A minibinder against a nitrogenase protein from Methanomicrobiales

A tyrosine on one of the target's helices stood at the heart of the site, met by side chains from both helices of the starting binder. Beside it lay a patch of methionine and isoleucine, flanked by an arginine, and farther along ran a strand with backbone free for hydrogen bonding. The target was a nitrogenase protein from Methanomicrobiales, or possibly one domain of it.

Target sequence: MISQIAVMHTYDGITTTLTDPGVITIYSKESSYWIPVRVMPFYLDQNKGMIQIREEARRLVSFLGDCKIFVAKAIKGIVFYELEKAHFDVWEISGRPHEFLDQVLDEEEKDILQQSKKTDIPSPVEISPGQYYLSLIEMHTIRPDVSSKQILLKFIQTGAYQKLEVVCSHVPPWITHELKSGCFSMQAENFGPEEVRLVLTKDM

Starting binder, 77 residues: SRTRPDVMANLKSPALRAQFERIMRYLDEILEIYERKGVPLEEFNRLVDRTYALVRQGTPEGANEAESIARAVLAAQ

Modelled complex:
């Protein structure tokens, strides 16, 4: 549930860039209006070295915490990179918070609703007719909450595939048990420590 | 005016999202090298801005070019 939006603004309350002196304010919506609940002065001094700028960007990410919506007049470079890596939704808006916070909330909630309709547990991608691919290594980075069995079991049992290539760190033990069903054959090839390529071929 | 410069949330294709994740990993490697070598921050900022603008186009051509740029920078190190 979205309840907070962070804004980079001047001391006069107008959005600004992170390289201007100013304030980051986290606003929380109360009934029909927005209340500032956390405030931090913030200024990226571009004369500092890259290490110090990265530390400031990480301090910003830490201050924002669970508030994943960030509004500034403009945002570029390493700070945008750090926010994108931390999965923040970034907005560039000129103006005062009361002019845009409701619209930002509304559009963010619409985005969440559309994403929930797409939903789903990741599935193998068809890379050519009848040939499917999935990296469990990549999937576990993106969706650490989803098991290999949730991703693959139904696809292996019922999917219309000729070949399925899976990249993983180790062969999932449940796949070995599924081989006993006789519905597919499997070859495993090691490419190095903790990188295995599985090729499953569906039997006629 | 208002814009949404964020990239991942606006990519519609799972393949493009996977490619962007790969590009970000290349950028992580480049950043570590740039820190070690003392490369000016402005060079990394330009690289981020260029690659993100290309991926933001939402096309395979843009993402391929962004990946090519990141890989070329990494290979030159």
């Amino acid at each position: 549930m979205i309840s907070q939006i962070a804004v980079m603004h001047t001391y006069d309350g107008i959005t600004t860039t992170l390289t201007d002196p100013g304030v980051i304010t986290i606003y929380s919506k109360e009934s029909s209006y927005w209340i500032p609940v956390r405030v931090m002065p913030f200024y990226l001094d571009q004369n500092k070295g890259m290490i110090q700028i990265r530390e400031e960007a990480r301090r910003l990410v830490s201050f924002l915490g669970d508030c994943k919506i960030f509004v500034a007049k403009a945002i570029k470079g390493i700070v945008f990179y750090e926010l994108e890596k931390a999965h923040f939704d970034v907005w560039e808006i000129s103006g005062r918070p009361h002019e845009f916070l409701d619209q930002v909330l509304d559009e963010e909630e619409k985005d969440i609703l559309q994403q929930s309709k797409k939903t789903d547990i990741p599935s193998p991608v068809e890379i050519s007719p009848g040939q499917y691919y999935l990296s469990l290594i990549e999937m576990h980075t993106i969706r650490p909450d989803v098991s290999s069995k949730q991703i693959l079991l139904k696809f292996i049992q019922t999917g219309a595939y000729q070949k399925l290539e899976v990249v993983c760190s180790h062969v999932p033990p449940w796949i070995t048990h599924e081989l006993k069903s006789g519905c597919f054959s499997m070859q495993a090839e090691n490419f190095g420590p903790e990188e295995v390529r599985l090729v499953l071929t569906k039997d006629m | 005016s208002r814009t949404r410069p964020d990239v991942m949330a606006n990519l519609k294709s799972p393949a493009l999202r996977a490619q962007f994740e790969r590009i970000m990993r290349y950028l992580d490697e480049i950043l570590e090298i740039y820190e070690r070598k003392g490369v000016p921050l402005e060079e990394f900022n330009r690289l981020v801005d260029r690659t993100y603008a290309l991926v933001r186009q939402g096309t395979p051509e843009g993402a391929n070019e962004a990946e090519s740029i990141a890989r070329a920078v990494l290979a030159a190190q």

The binder's helices covered this tyrosine, Tyr81, and the target's Met50, Ile53 and Ile78, while its N-terminal segment followed the target strand around Glu92. Every structure and every change in binding described here was predicted by computation, and none was measured. Each trial was made on the best design so far, called the working design, and compared with it.

Trial 1. The substitution Leu31→Glu changed a residue in the binder's first helix that rested against the target's Met50, Arg54 and Ile78. Relative to the working design, the variant was predicted to bind far worse, and it was dropped. No reliable structure of the complex emerged. Although glutamate might have paired with Arg54, the cost of stripping water from a carboxylate between two nonpolar side chains probably outweighed any such attraction.

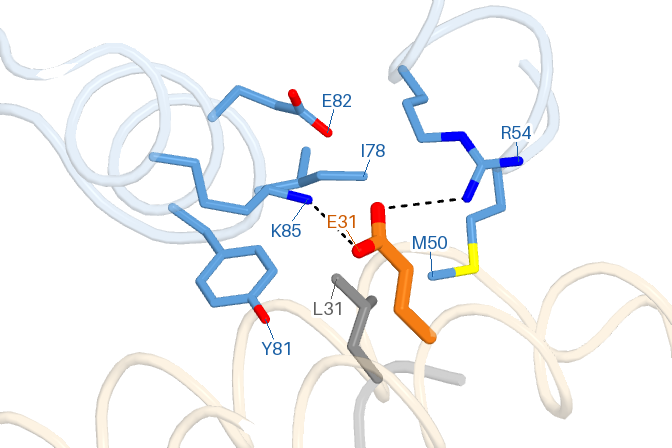
Binder Leu31→Glu, with the old side chain in gray, the new one in orange, and target residues including Met50, Arg54 and Ile78 in blue. These views use one predicted model apiece and draw its polar contacts as dashes; the text follows the consensus of the predictions, so the two can differ.

Trial 2. One helical turn along, Glu35→Tyr replaced a binder residue that lay against the target's Met50 and Arg54 and formed a salt bridge with the latter. The complex was predicted to form less readily, so glutamate stayed. The variant could not be placed with confidence. A rigid ring may have fitted this spot too poorly to repay the loss of the salt bridge.

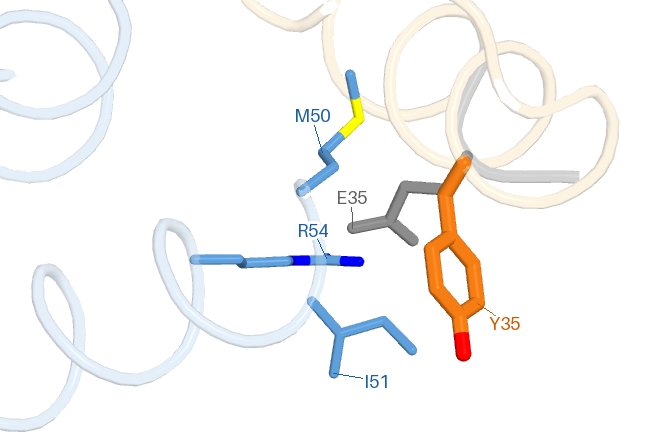
Binder Glu35→Tyr beside the target's Met50, Ile51 and Arg54.

Trial 3. Ser1→Lys and Val39→Tyr were made together. The binder's Ser1 shared a backbone hydrogen bond with target Ser94, while Val39, in the loop between its helices, only grazed target Met50. Computed affinity declined from that of the working design, and neither substitution was kept. With no dependable model of the complex, the loss could not be traced to either one.

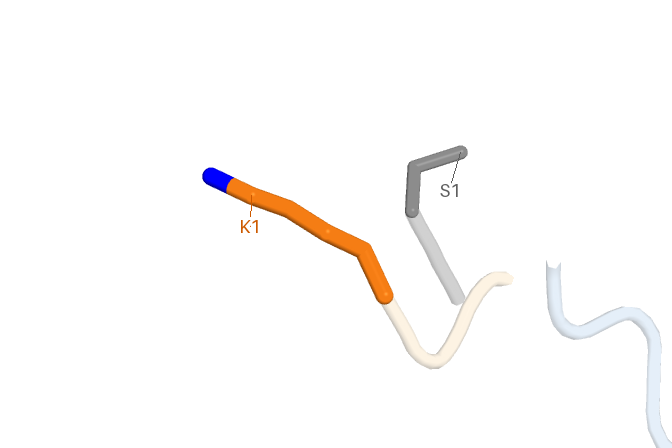
Binder Ser1→Lys, with no target residue near enough to be drawn.

Trial 4. Asp28→Leu and Tyr52→Ser altered one position in each binder helix. Asp28 had hydrogen-bonded to target Tyr81 and formed a salt bridge with Lys85, and Tyr52 had leaned on the target's Phe80, Tyr81 and Glu84. The variant was expected to bind far worse than the working design and was discarded. Its placement was uncertain. It had given up both a polar anchor and a broad aromatic surface, and either loss could have been responsible.

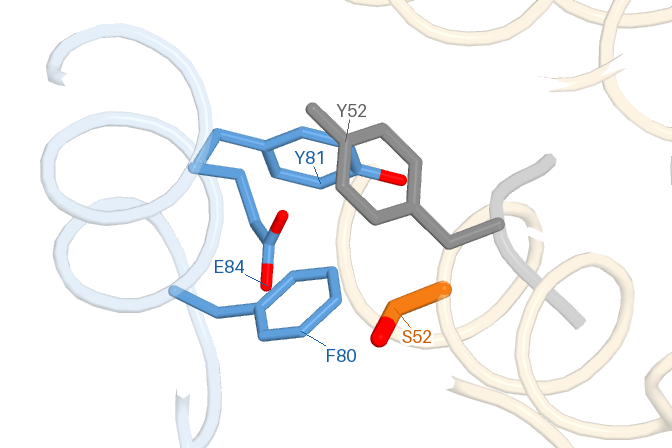
Binder Tyr52→Ser with the target's Phe80, Tyr81 and Glu84.

Trial 5. Asp28→Leu was then made alone, again removing the binder carboxylate that engaged target Tyr81 and Lys85. Upon this substitution, the complex was predicted to form far less readily, and aspartate was retained. No trustworthy pose resulted, but a leucine side chain can neither accept a hydrogen bond nor pair with lysine, which probably explained the loss. Since this substitution sufficed for a large decline, the effect of serine at binder position 52 remained unknown.

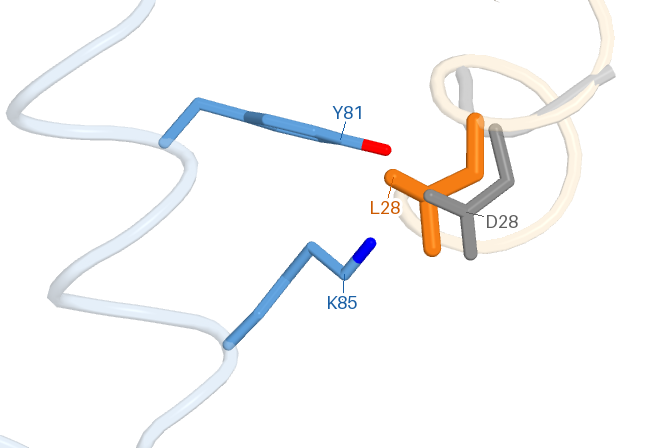
Binder Asp28→Leu, laid onto the earlier design's pose, beside target Tyr81 and Lys85.

Trial 6. Arg25→Gln removed a charge from the binder's first helix, at a position without lasting contact with the target. Computed affinity showed no real departure from the working design, which was left as it was. Glutamine found no steady partner either. Elsewhere, binder Arg17 no longer lay near the similarly charged target Lys118, with no evident benefit.

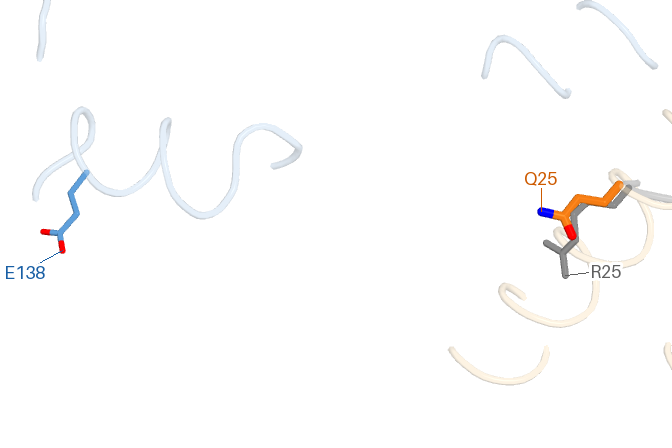
Binder Arg25→Gln, shown with target Glu138.

Trial 7. In the binder's second helix, Asn45→Leu replaced an amide that sat against target Gly77 and hydrogen-bonded to the backbone of Ile78. Relative to the working design, the variant was predicted to bind worse, and it was set aside. Its position on the target was unresolved. Leucine is close to asparagine in size, but it would presumably have covered a polar backbone group without offering it a partner.

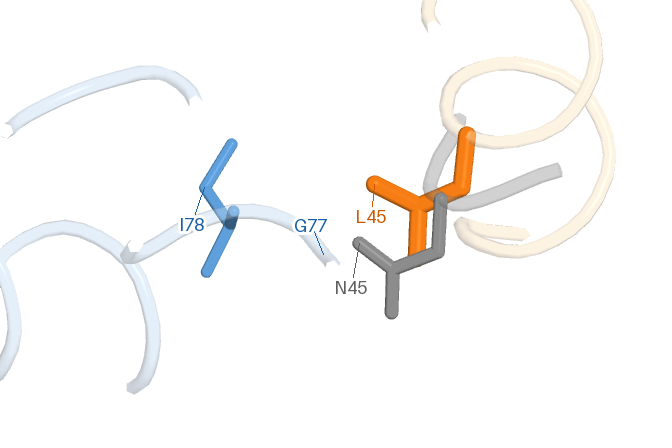
Binder Asn45→Leu next to the target's Gly77 and Ile78.

Trial 8. Val39→Trp enlarged the binder loop residue that brushed target Met50, while Asn45→Ile replaced the amide facing target Gly77 and Ile78. The modelled complex formed less readily, and both substitutions were dropped. No convincing arrangement of the two chains was found. Losing the hydrogen bond to Ile78 would agree with trial 7, although a bulky residue at binder position 39 had also accompanied the decline in trial 3.

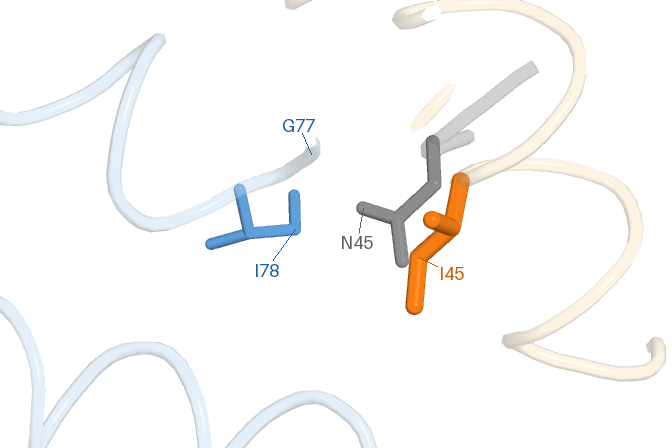
Binder Asn45→Ile next to the target's Gly77 and Ile78.

Trial 9. Asp49→Asn neutralized a residue in the binder's second helix that hydrogen-bonded to the backbone of target Gly77. Computed affinity improved, and the variant became the working design. Asparagine kept the bond, binder Glu35 gained contact with target Ile51, and binder Arg17 drew away from target Lys118. A neutral amide may have been easier to bury against backbone, but these small differences did not clearly explain the gain.

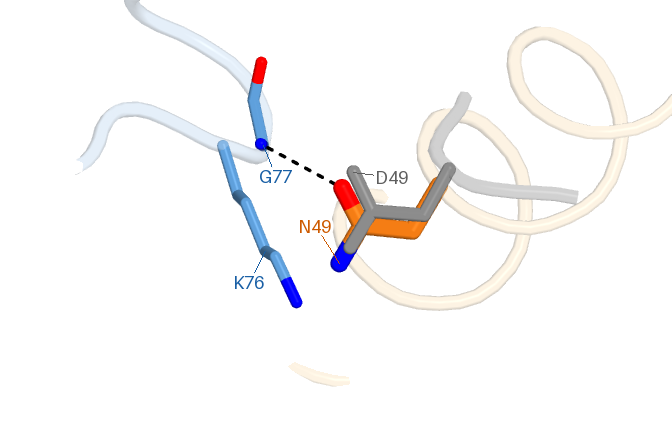
Binder Asp49→Asn with the target's Lys76 and Gly77.

Trial 10. Thr3→Lys changed a residue in the binder's short strand that held target Glu92 through backbone pairing and a further hydrogen bond. The variant was predicted to bind better than the working design and took its place. In a shifted pose, the lysine lay against the target's Asp89 and Trp91 and formed salt bridges with Asp89, Glu108 and Asp111. Binder Arg2 took over the backbone pairing with Glu92, and binder Arg4 left Trp91. Attraction to this acidic cluster plausibly helped, though it could not be separated from the rearrangement.

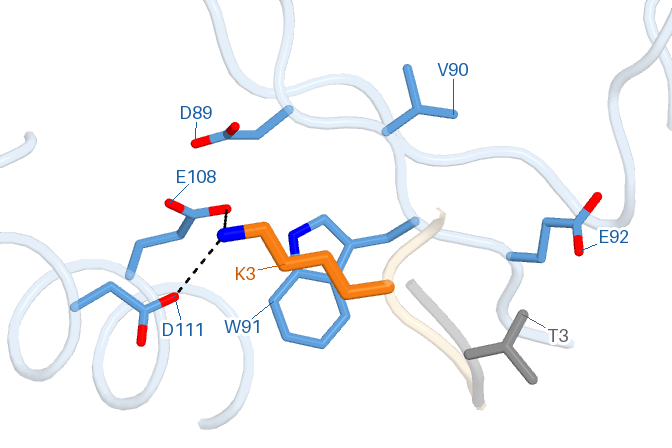
Binder Thr3→Lys among target residues including Asp89, Trp91, Glu92, Glu108 and Asp111.

Trial 11. Pro5→Val and Ala9→Ser both fell in the loop after the binder's strand. Pro5 by now only skimmed the target's Phe80 and Glu84, and Ala9 had no persistent contact. The complex was predicted to form more readily, and both substitutions were carried forward. The pose moved again: Val5 nestled against the target's Phe80, Val90 and Glu92 and made a backbone hydrogen bond with Val90, while Ser9 stayed free. Binder Arg2 gained contacts with target Ile93, Glu99 and Phe100. Valine has the backbone NH that proline lacks, so extended strand pairing was a likely reason, although neither substitution was tested alone.

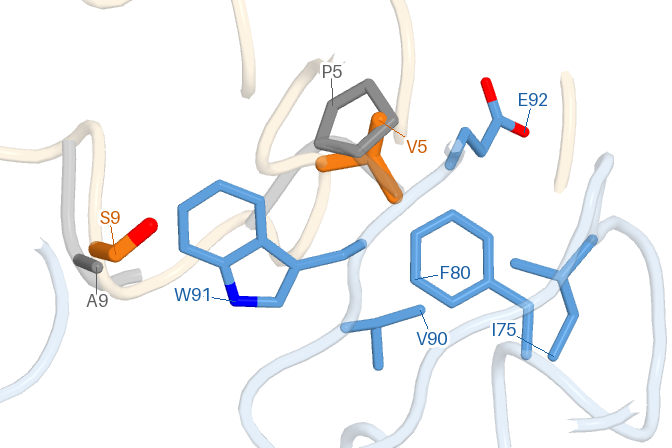
Binder Pro5→Val and Ala9→Ser, with the old binder laid onto the new pose, and target residues including Phe80, Val90 and Glu92.

Trial 12. Val5→Met lengthened the binder side chain that now touched the target's Phe80, Val90 and Glu92. Predicted affinity was essentially unchanged, and valine remained. Methionine met the same residues and preserved the backbone bond to Val90, while binder Arg2 exchanged some of its partners. The backbone at position 5 therefore seemed to matter more than the exact shape of its nonpolar side chain.

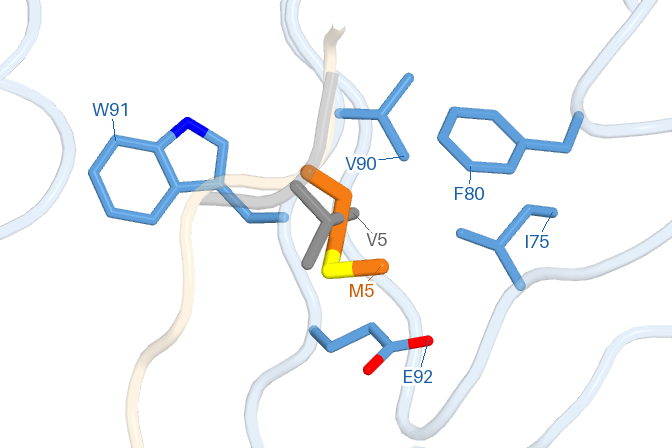
Binder Val5→Met near the target's Ile75, Phe80, Val90, Trp91 and Glu92.

Trial 13. Lys12→Glu reversed the charge of a binder loop residue that had no stable partner on the target. The variant was expected to bind about as well as the working design and was not adopted. Glutamate likewise made no regular contact, suggesting that either charge was mostly left to the solvent.

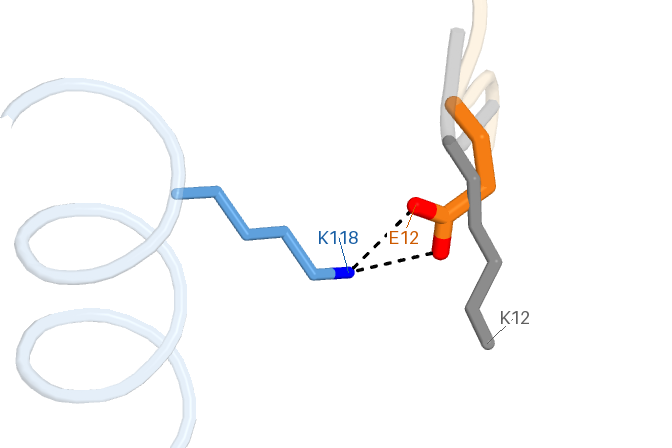
Binder Lys12→Glu, shown with target Lys118.

Trial 14. Glu35→Met was combined with Tyr52→Phe. Binder Glu35 had touched target Met50 and paired with Arg54, and binder Tyr52 had covered the target's Phe80, Tyr81 and Glu84. Upon these substitutions, the modelled complex formed more readily, and both entered the working design. Met35 gave up the salt bridge but lay across the target's Met50, Ile51 and Arg54, while Phe52 kept the tyrosine's neighbors. A flexible nonpolar chain may have suited the patch where a rigid ring had fared poorly in trial 2, and shedding the hydroxyl may have eased burial at position 52. Their separate contributions were unknown.

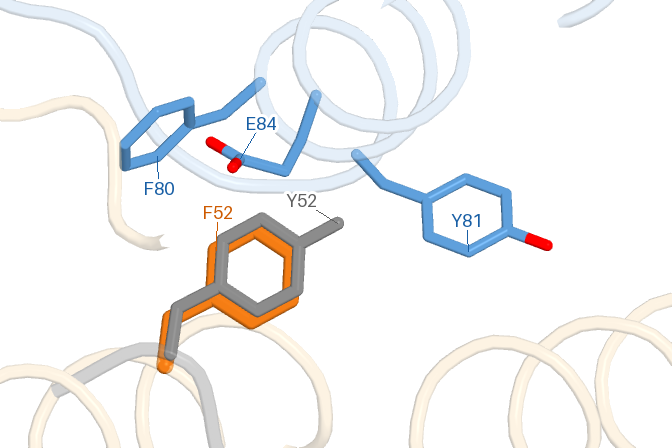
Binder Tyr52→Phe with the target's Phe80, Tyr81 and Glu84.

Trial 15. Arg2→Pro and Asp6→Ser altered the binder's N-terminal segment. Arg2 had rested on target Ile93 and Phe100, with hydrogen bonds to Gln103 and the Glu99 backbone. Asp6 had bonded to the backbone of target Val90, close to the like charge of Asp89. Computed affinity stayed about level, and the working design stood. Pro2 contacted the target's Trp91, Ile93 and Gln103, and Ser6 kept the bonds to Val90. Target Asp89 gained a hydrogen bond from binder Ser9 but lost its salt bridge with binder Arg4, so gains and losses may have cancelled.

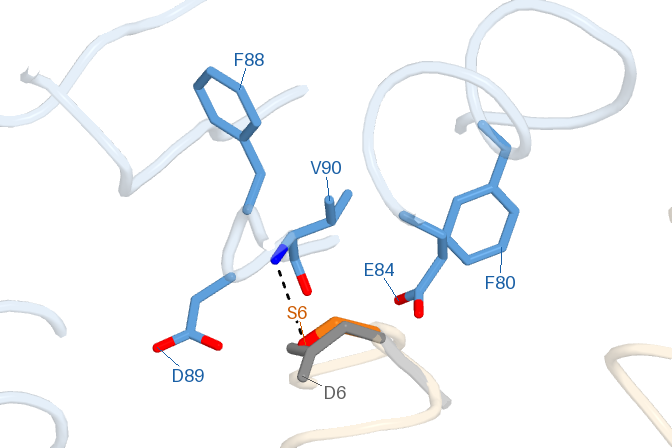
Binder Asp6→Ser near target residues including Glu84, Asp89 and Val90.

Trial 16. Lys3→Val was paired with the reversion Asn49→Asp. Binder Lys3 by this stage lay against target Glu92 and paired with its backbone, while binder Asn49 touched target Lys76 and bonded to the Gly77 backbone. The variant was predicted to bind about the same as the working design and was not kept. Val3 preserved the backbone pairing, and Asp49 retained both contacts. Unless the two substitutions offset each other, neither the lysine's charge nor the neutral amide was essential in this pose, despite trials 9 and 10.

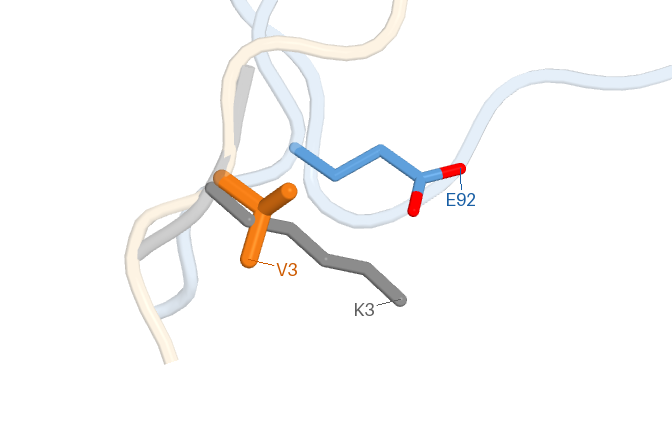
Binder Lys3→Val beside target Glu92.

The best design overall came from trial 14 and carried Thr3→Lys, Pro5→Val, Ala9→Ser, Glu35→Met, Asp49→Asn and Tyr52→Phe. It was predicted to bind far better than the starting binder, and its interface was modelled with confidence.

Final binder: SRKRVDVMSNLKSPALRAQFERIMRYLDEILEIYMRKGVPLEEFNRLVNRTFALVRQGTPEGANEAESIARAVLAAQ

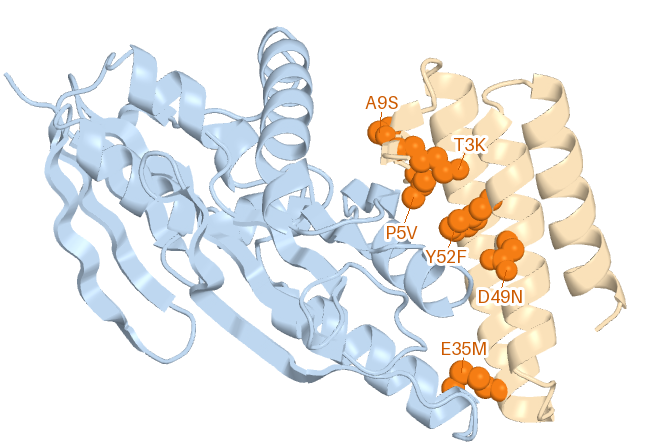
The whole final complex, with the target in pale blue, the binder in pale orange, and the side chains that differ from the start as orange spheres.

On the helical part of the site, the predictions favored nonpolar packing supported by well-placed polar groups. Binder Leu31 and Met35 covered the target's Met50 patch, and an aromatic ring at binder position 52 met Phe80 and Tyr81. Binder Asp28 supplied a carboxylate for target Tyr81 and Lys85, and binder Asn45 an amide for the Ile78 backbone. Single substitutions argued most strongly against an acid at position 31 or leucine at 28, and also against leucine at 45 or tyrosine at 35. Large rings at position 39 were suspect but never tested alone.

Along the target strand, the predictions favored a binder backbone able to pair with Val90 and Glu92, with valine or methionine in preference to proline at position 5. A basic binder residue, Arg4 in the final design, faced the target's Asp89, Glu108 and Asp111. Side chains at binder positions 2, 3, 6 and 49 appeared more adaptable once that pairing was in place, and the charge changes at positions 12 and 25 made little predicted difference.